# Reading a minibinder interface on the Crocinitomicaceae NadR/Ttd14 AAA domain-containing protein

The target is the NadR/Ttd14 AAA domain-containing protein from Crocinitomicaceae bacterium, and the binder is an 80-residue minibinder.

Target sequence: MSKKLRIVFSGIENSGKTTLAKAVAAELGYEFIEEQCRYNKDVIKGIETATTLKSIHLLQESMVSESMQHAVNGVVCDTAHMELRMWSRVKFGHDIEIEPEENIDQIFLCQTIEKFEEDPLRQLPDYLDRVEYEKSFTEFLDSESVSYTILPAADLDERKKTVIDRVKRILNG

Starting binder sequence: MMKLTRESLRKLLENLEKFFSGGSEEEYLRLLRVQAAALFEIRKKNPDLSDEEKILIHEELEEIVEEIYEIKKKEKEKNQ

Backbone model:
């Protein structure tokens, strides 16, 4: 039986989500789909609009669809529609129009990793801002009845084991 | 590997078009999907591409995917 899963990793920067997502994809033999906003020139310049975010969503979903046709085992995505929707709400005050045809099997929400470098005073305001945003994002997901599994701050190997165990339970059940 | 430019990418997409002889919208959608898949494959197989080259591929992909979306959207509107 070859059930192909779409696993999504969510979290803000410094949550370790991208590193974890790549490690999980490698271990499961899943194709990894990176966050697409980084290649959009308007995002890079900081002049993106809600229409920009909708275009990124369409591209991300096209990549998932294409990968699902060719992937042997499944797909791991670094973010999905909920990040783009939260982005639009925060920056533009309104949601983007997205078709409700997402087929996501599991969302893992990576909590912010507390880490202070050599200058903790410089890092502290950024950490508190990230925690506040993470709380708002979690509240957004709850208000939209989006199902997710929280991954607390932990080292990479511990988080990876937790994710792999959960994916295997999904595949068996 | 040769440096990717907007011109070389467009020549690649034009070359793929030669394998599609239909005049139907269905054949055009199939072509667009093959073109998108080719661009995805180039990015996947060439991790050493520069950021500029990756952005060029992304721009072409956005155009293709938006075209597919608009065609499908117009089909839905005709059927309502």
């Amino acid at each position: 039986m070859s059930k192909k899963l779409r696993i999504v990793f969510s979290g803000i920067e410094n949550s370790g989500k991208t590193t974890l997502a790549k490690a999980v994809a490698a271990e499961l033999g899943y194709e990894f789909i990176e966050e697409q906003c980084r290649y959009n020139k308007d995002v890079i310049k900081g002049i993106e609009t809600a229409t920009t975010l909708k275009s990124i969503h369409l591209l991300q979903e096209s990549m998932v669809s294409e990968s699902m046709q060719h992937a042997v085992n499944g797909v791991v995505c670094d973010t999905a529609h909920m990040e783009l929707r939260m982005w639009s709400r925060v920056k533009f005050g309104h949601d983007i129009e997205i078709e409700p045809e997402e087929n996501i099997d599991q969302i893992f929400l990576c909590q912010t990793i507390e880490k202070f470098e050599e200058d903790p005073l410089r890092q502290l305001p950024d950490y508190l801002d990230r925690v506040e945003y993470e709380k708002s994002f979690t509240e957004f997901l709850d208000s939209e009845s989006v199902s997710y599994t929280i991954l607390p701050a932990a080292d990479l190997d511990e988080r990876k084991k937790t994710v792999i165990d959960r994916v295997k339970r999904i595949l068996n059940g | 590997m040769m440096k990717l430019t907007r011109e070389s990418l467009r020549k690649l997409l034009e070359n793929l078009e030669k394998f599609f002889s239909g005049g139907s919208e269905e054949e055009y959608l199939r072509l667009l999907r093959v073109q998108a898949a080719a661009l995805f494959e180039i990015r996947k197989k060439n991790p050493d591409l520069s950021d500029e080259e990756k952005i060029l591929i992304h721009e072409e992909l956005e155009e293709i995917v938006e075209e597919i979306y608009e065609i499908k959207k117009k089909e839905k509107e005709k059927n309502q």

Every structure and every change in binding described here is a computed prediction; none of it has been measured.

## 1. Methionine in place of Leu61

Leu61 sits on the binder's third helix, where it packs on the target's Leu59. The edit keeps the position hydrophobic but swaps a branched side chain for a longer, unbranched one.

Predicted binding is stronger, so Met61 is carried forward into the reference. The new side chain still packs on Leu59 and also reaches the target's Met63. Its extra length is the likely reason. Elsewhere, the binder's Arg43 gains a salt bridge with the target's Glu34.

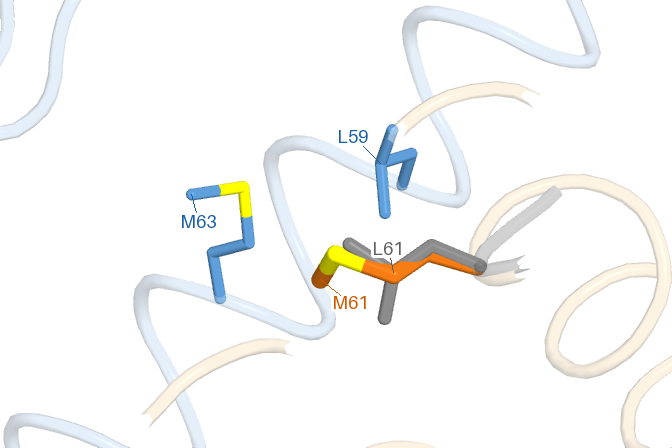
Methionine in place of the binder's Leu61, with the old side chain in gray, the new one in orange, and the target's Leu59 and Met63 in blue. Only one of the repeated predictions is pictured each time, with dashes for its possible hydrogen bonds; some don't hold up in repeat predictions, and the text doesn't count them.

## 2. Aspartate in place of Glu59

Glu59, also on helix 3, forms a salt bridge with the target's Lys41 and packs along it. Aspartate carries the same charge on a shorter side chain.

This edit is predicted to be neutral, and the reference keeps Glu59. Asp59 holds the salt bridge but loses the packing. Keeping a negative charge opposite the lysine probably matters more here than the length of the side chain that carries it.

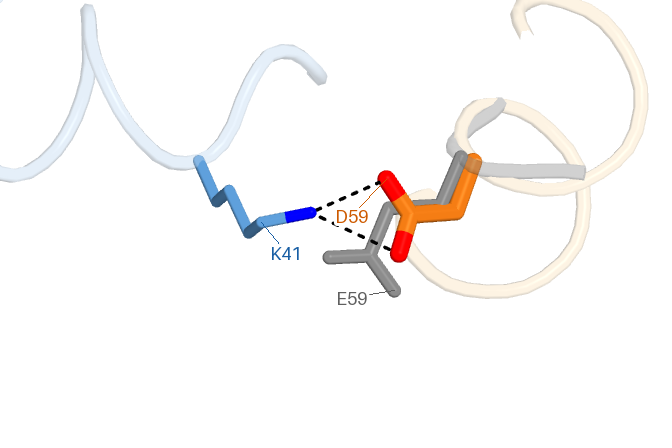
Aspartate in place of the binder's Glu59, drawn with the target's Lys41.

## 3. Glutamate in place of Tyr69

Tyr69 lies further along helix 3. It hydrogen-bonds to the target's Lys54 and packs on both that lysine and the target's Leu58.

The edit is expected to hurt binding, and Tyr69 stays. One might hope that a negative charge would pair with Lys54, but the model shows no such contact: Glu69 packs only on Leu58. A charged group is likely a poorer partner for that leucine than an aromatic ring.

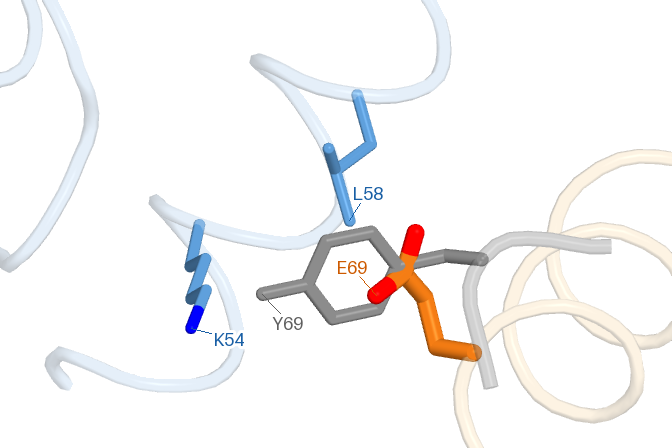
Glutamate in place of the binder's Tyr69, drawn with the target's Lys54 and Leu58.

## 4. Phenylalanine in place of Tyr69

The same tyrosine is tested more gently here. Phenylalanine keeps the aromatic ring and removes only the hydroxyl, the group that lets Tyr69 hydrogen-bond to the target's Lys54.

Even so, the edit is computed to be unfavorable, and the reference is unchanged. Phe69 still packs on Lys54 and Leu58, so the visible loss is the hydrogen bond. That suggests the ring alone does not account for everything Tyr69 contributes.

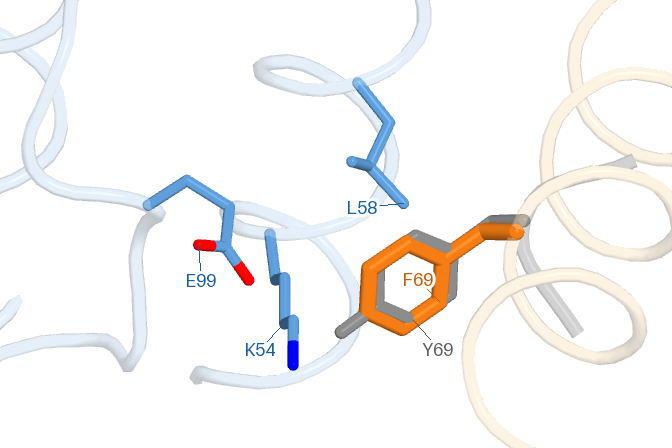
Phenylalanine in place of the binder's Tyr69, drawn with the target's Lys54, Leu58 and Glu99.

## 5. Valine in place of Glu59, aspartate in place of Glu62, methionine in place of Tyr69

Three helix 3 positions change together. Glu59 pairs with the target's Lys41, Glu62 hydrogen-bonds to the target's Asn40 and packs on its Ser55, and Tyr69 contacts the target's Lys54 and Leu58.

Predicted binding is far weaker, and none of the three is kept. The model no longer places the binder reliably, so there are no new contacts to interpret. Valine does remove the negative charge facing Lys41, which may contribute, but the three effects cannot be separated.

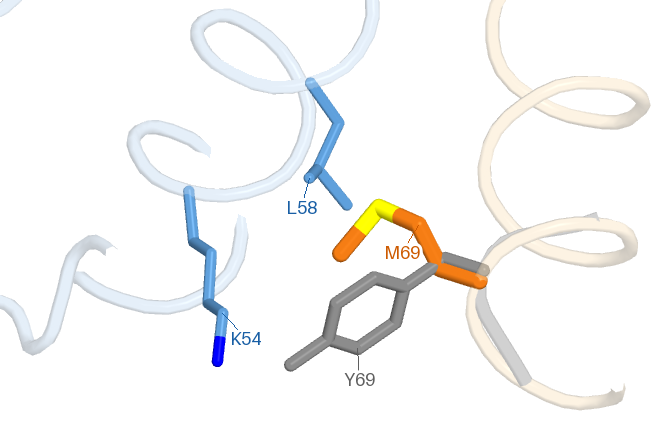
Methionine in place of the binder's Tyr69, laid onto the earlier design's pose and drawn with the target's Lys54 and Leu58.

## 6. Glutamate in place of Asp51

Asp51 is on helix 3, at the margin of the interface, with only a slight contact to the target's Tyr39. The edit lengthens the side chain and preserves its charge.

Binding is predicted to stay about the same, and Asp51 remains in the reference. Glu51 makes the same marginal contact, which fits the small effect. The model also loses the salt bridge from the binder's Arg43 to the target's Glu34, without a clear penalty.

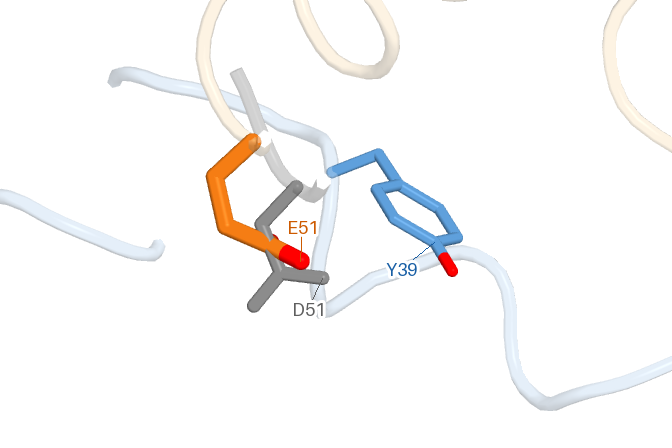
Glutamate in place of the binder's Asp51, drawn with the target's Tyr39.

## 7. Alanine in place of Arg6, arginine in place of Glu66, alanine in place of Tyr69

Arg6, on the binder's first helix, sits near the target's Lys41, a pairing of like charges. The binder's Glu66 hydrogen-bonds to and packs on the target's Ser55, while Tyr69 makes its usual contacts with Lys54 and Leu58.

The combination is predicted to impair binding, and all three edits are dropped. Arg66 keeps the hydrogen bond to Ser55 but not the packing, and Ala69 has only a faint contact with Leu58. The small alanine is a plausible culprit, though this combination does not prove it.

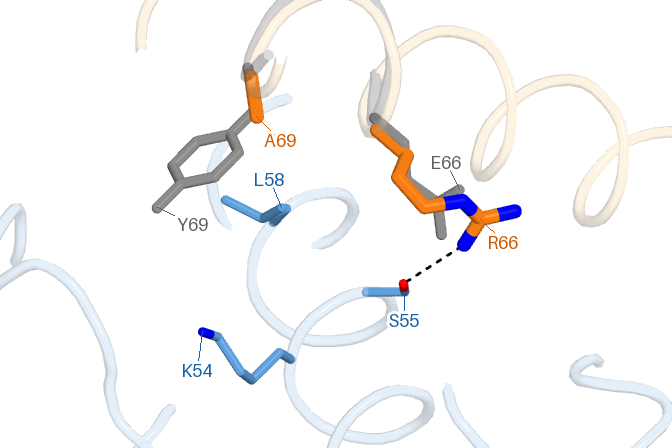
Alanine in place of the binder's Tyr69 and arginine in place of its Glu66, drawn with the target's Lys54, Ser55 and Leu58.

## 8. Isoleucine in place of Phe40, histidine in place of Lys44, glutamate in place of Asp51

Two of these edits fall on helix 2. Phe40 packs on the target's Met63 and Glu66, and Lys44 forms a salt bridge with the target's Glu31. The third, at Asp51, is the one already seen in step 6.

Together they are predicted to be strongly deleterious, and the reference stands. No dependable binding arrangement emerges, so the new contacts are unknown. Because the Asp51 edit is neutral alone, suspicion falls on losing the aromatic ring, the lysine's charge, or both.

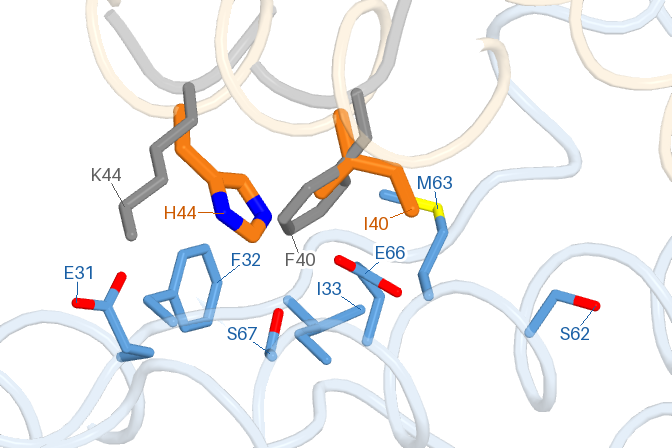
Isoleucine in place of the binder's Phe40 and histidine in place of its Lys44, drawn with the target's Glu31, Phe32, Ile33, Ser62, Met63, Glu66 and Ser67.

## 9. Leucine in place of Arg43, glutamate in place of His58, threonine in place of Val65

Arg43 on helix 2 bridges to the target's Glu34, hydrogen-bonds to its Gln36 and packs on its Tyr39. On helix 3, His58 hydrogen-bonds to the backbone of Gln36 and packs on Gln36, Tyr39, Asn40 and Leu59, while Val65 packs on the target's Leu58, Leu59 and Ser62.

Binding is computed to be much weaker, and all three edits are rejected. Again the modelled pose is not trustworthy enough to read. Leucine cannot replace arginine's positive charge opposite Glu34, which is one likely cost, but the edits arrive together and the blame cannot be divided.

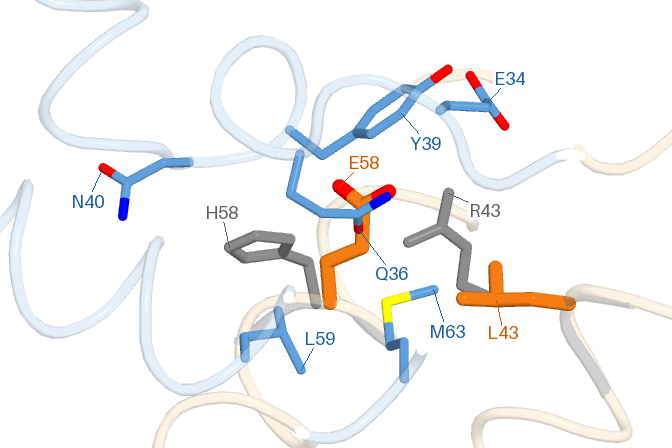
Glutamate in place of the binder's His58 and leucine in place of its Arg43, laid onto the earlier design's pose and drawn with the target's Glu34, Gln36, Tyr39, Asn40, Leu59 and Met63.

## 10. Leucine in place of Glu62

Glu62 hydrogen-bonds to the target's Asn40 and packs on its Ser55. The edit exchanges a charged side chain for a hydrophobic one.

It is predicted to improve binding by a large margin, and Leu62 joins the reference. The new side chain packs on Ser55 and on the target's Leu59. Burying a greasy side chain against that leucine likely outweighs the lost hydrogen bond. Nearby, His58 now hydrogen-bonds to Asn40, while Met61 no longer packs on Met63.

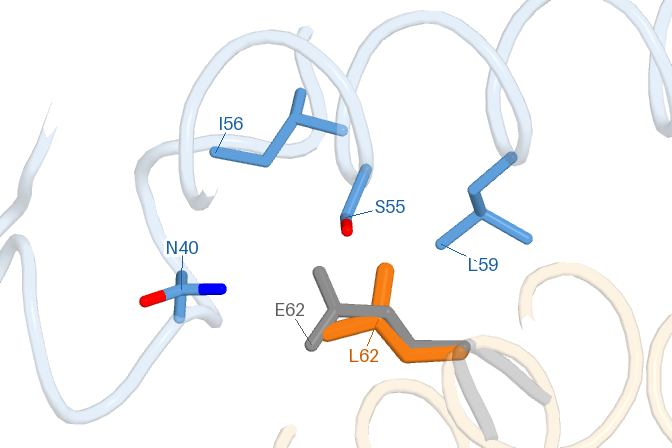
Leucine in place of the binder's Glu62, drawn with the target's Asn40, Ser55, Ile56 and Leu59.

## 11. Tyrosine in place of His58, aspartate in place of Glu59, valine in place of Glu66

In the updated reference, His58 packs on the target's Gln36, Tyr39, Asn40 and Leu59 and hydrogen-bonds to Asn40. Glu59 pairs with the target's Lys41, and the binder's Glu66 hydrogen-bonds to and packs on the target's Ser55.

The set is predicted to be beneficial, and all three edits are carried forward. Tyr58 hydrogen-bonds to the target's Glu34 and packs on Glu34, Gln36, Tyr39 and Met63. Asp59 keeps its salt bridge, and Val66 keeps only the packing on Ser55. The larger aromatic side chain at 58 may help, but the gain belongs to the set.

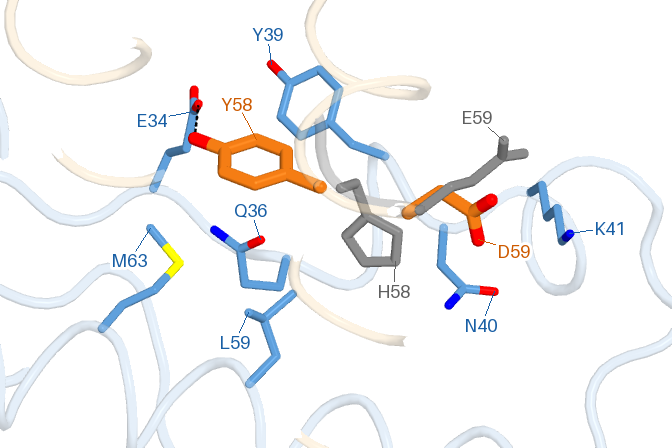
Tyrosine in place of the binder's His58 and aspartate in place of its Glu59, drawn with the target's Glu34, Gln36, Tyr39, Asn40, Lys41, Leu59 and Met63.

## 12. Valine in place of Ile55

Ile55, on helix 3, packs on the target's Tyr39 and Ile44. Valine is slightly smaller and equally hydrophobic.

The prediction shows no meaningful change, so Ile55 stays. Val55 keeps Tyr39 but trades Ile44 for the target's Lys41. The two side chains are probably similar enough for either to serve.

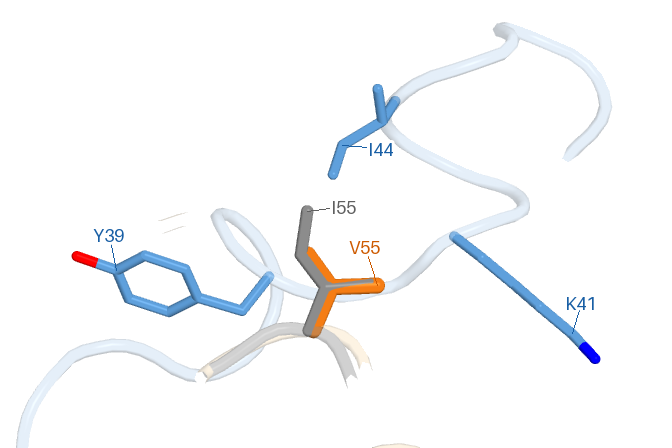
Valine in place of the binder's Ile55, drawn with the target's Tyr39, Lys41 and Ile44.

## 13. Alanine in place of Met61

Met61, introduced in step 1, packs on the target's Leu59 in the current reference. Alanine removes most of that side chain.

Predicted binding is weaker, and Met61 is retained. Ala61 scarcely reaches Leu59, so lost hydrophobic contact is the likely reason. The model also loses the salt bridge between the binder's Lys54 and the target's Glu34, while Phe40 shifts onto Leu59 and Ser62.

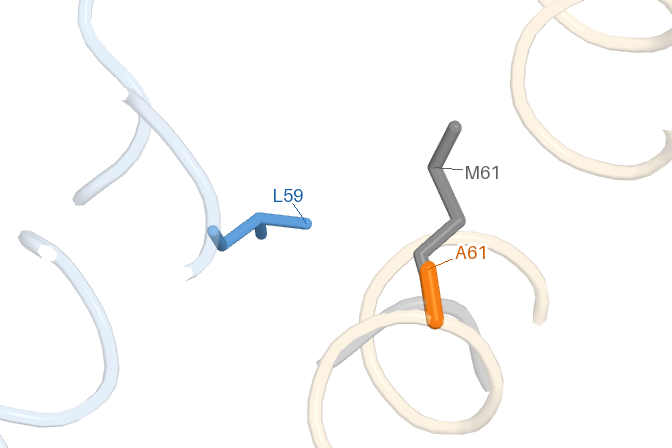
Alanine in place of the binder's Met61, drawn with the target's Leu59.

## 14. Alanine in place of Leu29

Leu29 is on helix 2 and has no steady contact with the target. The edit shortens a hydrophobic side chain away from the interface.

It is nevertheless expected to hurt binding badly, and Leu29 is kept. The predicted complex loses its well-defined arrangement. Target contacts do not explain this; Leu29 may instead help hold the binder's own helices together.

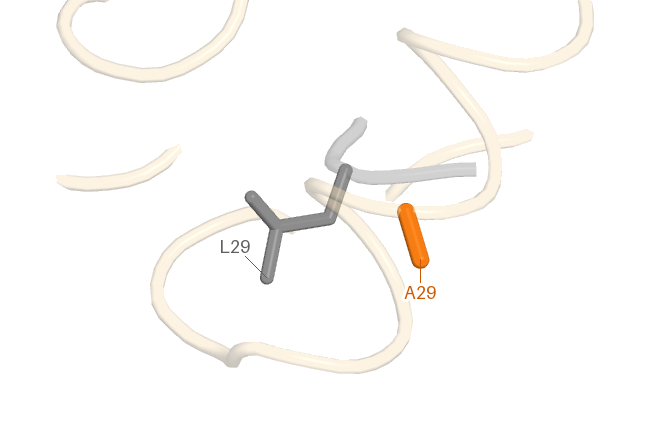
Alanine in place of the binder's Leu29, laid onto the earlier design's pose, with no target residue close enough to be drawn.

## 15. Lysine in place of Tyr58

Tyr58 hydrogen-bonds to the target's Glu34 and packs on Glu34, Gln36, Tyr39 and Met63. Lysine offers a positive charge near that glutamate but has no aromatic ring.

The edit is computed to be highly unfavorable, and Tyr58 remains. No reliable pose is left from which to read Lys58's contacts. A charge suited to Glu34 apparently does not make up for the lost aromatic packing.

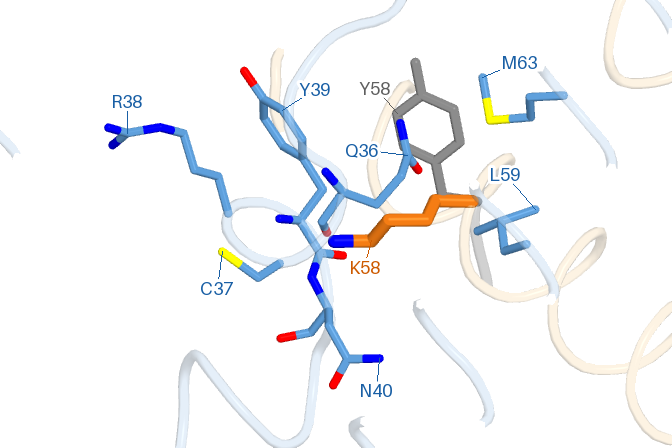
Lysine in place of the binder's Tyr58, laid onto the earlier design's pose and drawn with the target's Gln36, Cys37, Arg38, Tyr39, Asn40, Leu59 and Met63.

## 16. Valine in place of Ile55, lysine in place of Glu63, isoleucine in place of Glu75

Ile55 packs on the target's Tyr39 and Ile44, as in step 12. Glu63 and Glu75, both on helix 3, have no steady target contact.

Predicted binding is essentially unchanged, and the reference keeps its original residues. Val55 again packs on Tyr39 and Lys41, Lys63 comes near the like-charged Lys41, and Ile75 remains clear of the target. The edits mostly touch tolerant or peripheral positions, which probably explains the flat result.

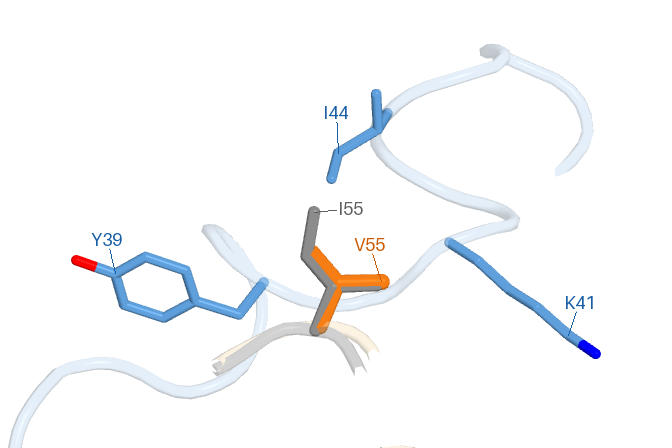
Valine in place of the binder's Ile55, drawn with the target's Tyr39, Lys41 and Ile44.

## The best design

The best design is the reference set in step 11. It carries Met61, Leu62, Tyr58, Asp59 and Val66, and its predicted binding is far stronger than the starting design's.

Final binder sequence: MMKLTRESLRKLLENLEKFFSGGSEEEYLRLLRVQAAALFEIRKKNPDLSDEEKILIYDEMLEIVVEIYEIKKKEKEKNQ

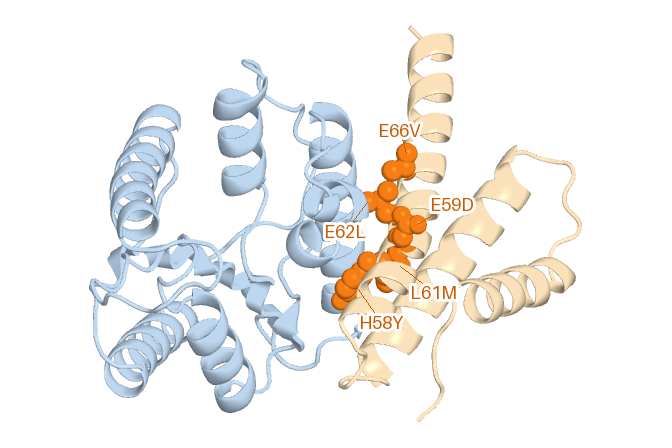
The whole final complex, with the target in pale blue, the binder in pale orange, and the side chains that differ from the start as orange spheres.

## What this target wants from a binder

The predictions favor a third helix that lays hydrophobic side chains against the target's Leu58, Leu59 and Met63. Position 62 gives the clearest lesson: leucine is strongly preferred to glutamate. Position 61 wants length, with methionine ahead of both leucine and alanine. Position 55 accepts isoleucine or valine.

Aromatic residues matter at two sites. At 69, tyrosine is favored over phenylalanine and glutamate, although its hydrogen bond to the target's Lys54 is absent from the final model, so the hydroxyl's role remains uncertain. At 58, tyrosine is far better than lysine; its advantage over histidine is likely but was seen only alongside other edits.

Charge should complement the target. An acid at 59 suits the target's Lys41, and aspartate or glutamate will do. Arg43 and Lys44 face the target's Glu34 and Glu31, and losing either charge is best avoided, though those edits were only tried in groups. The same caution applies to replacing Phe40 or Val65, and to the benefit of Val66.

Finally, residues away from the target deserve care too: trimming Leu29 is predicted to be very costly, even though it makes no steady contact with the target.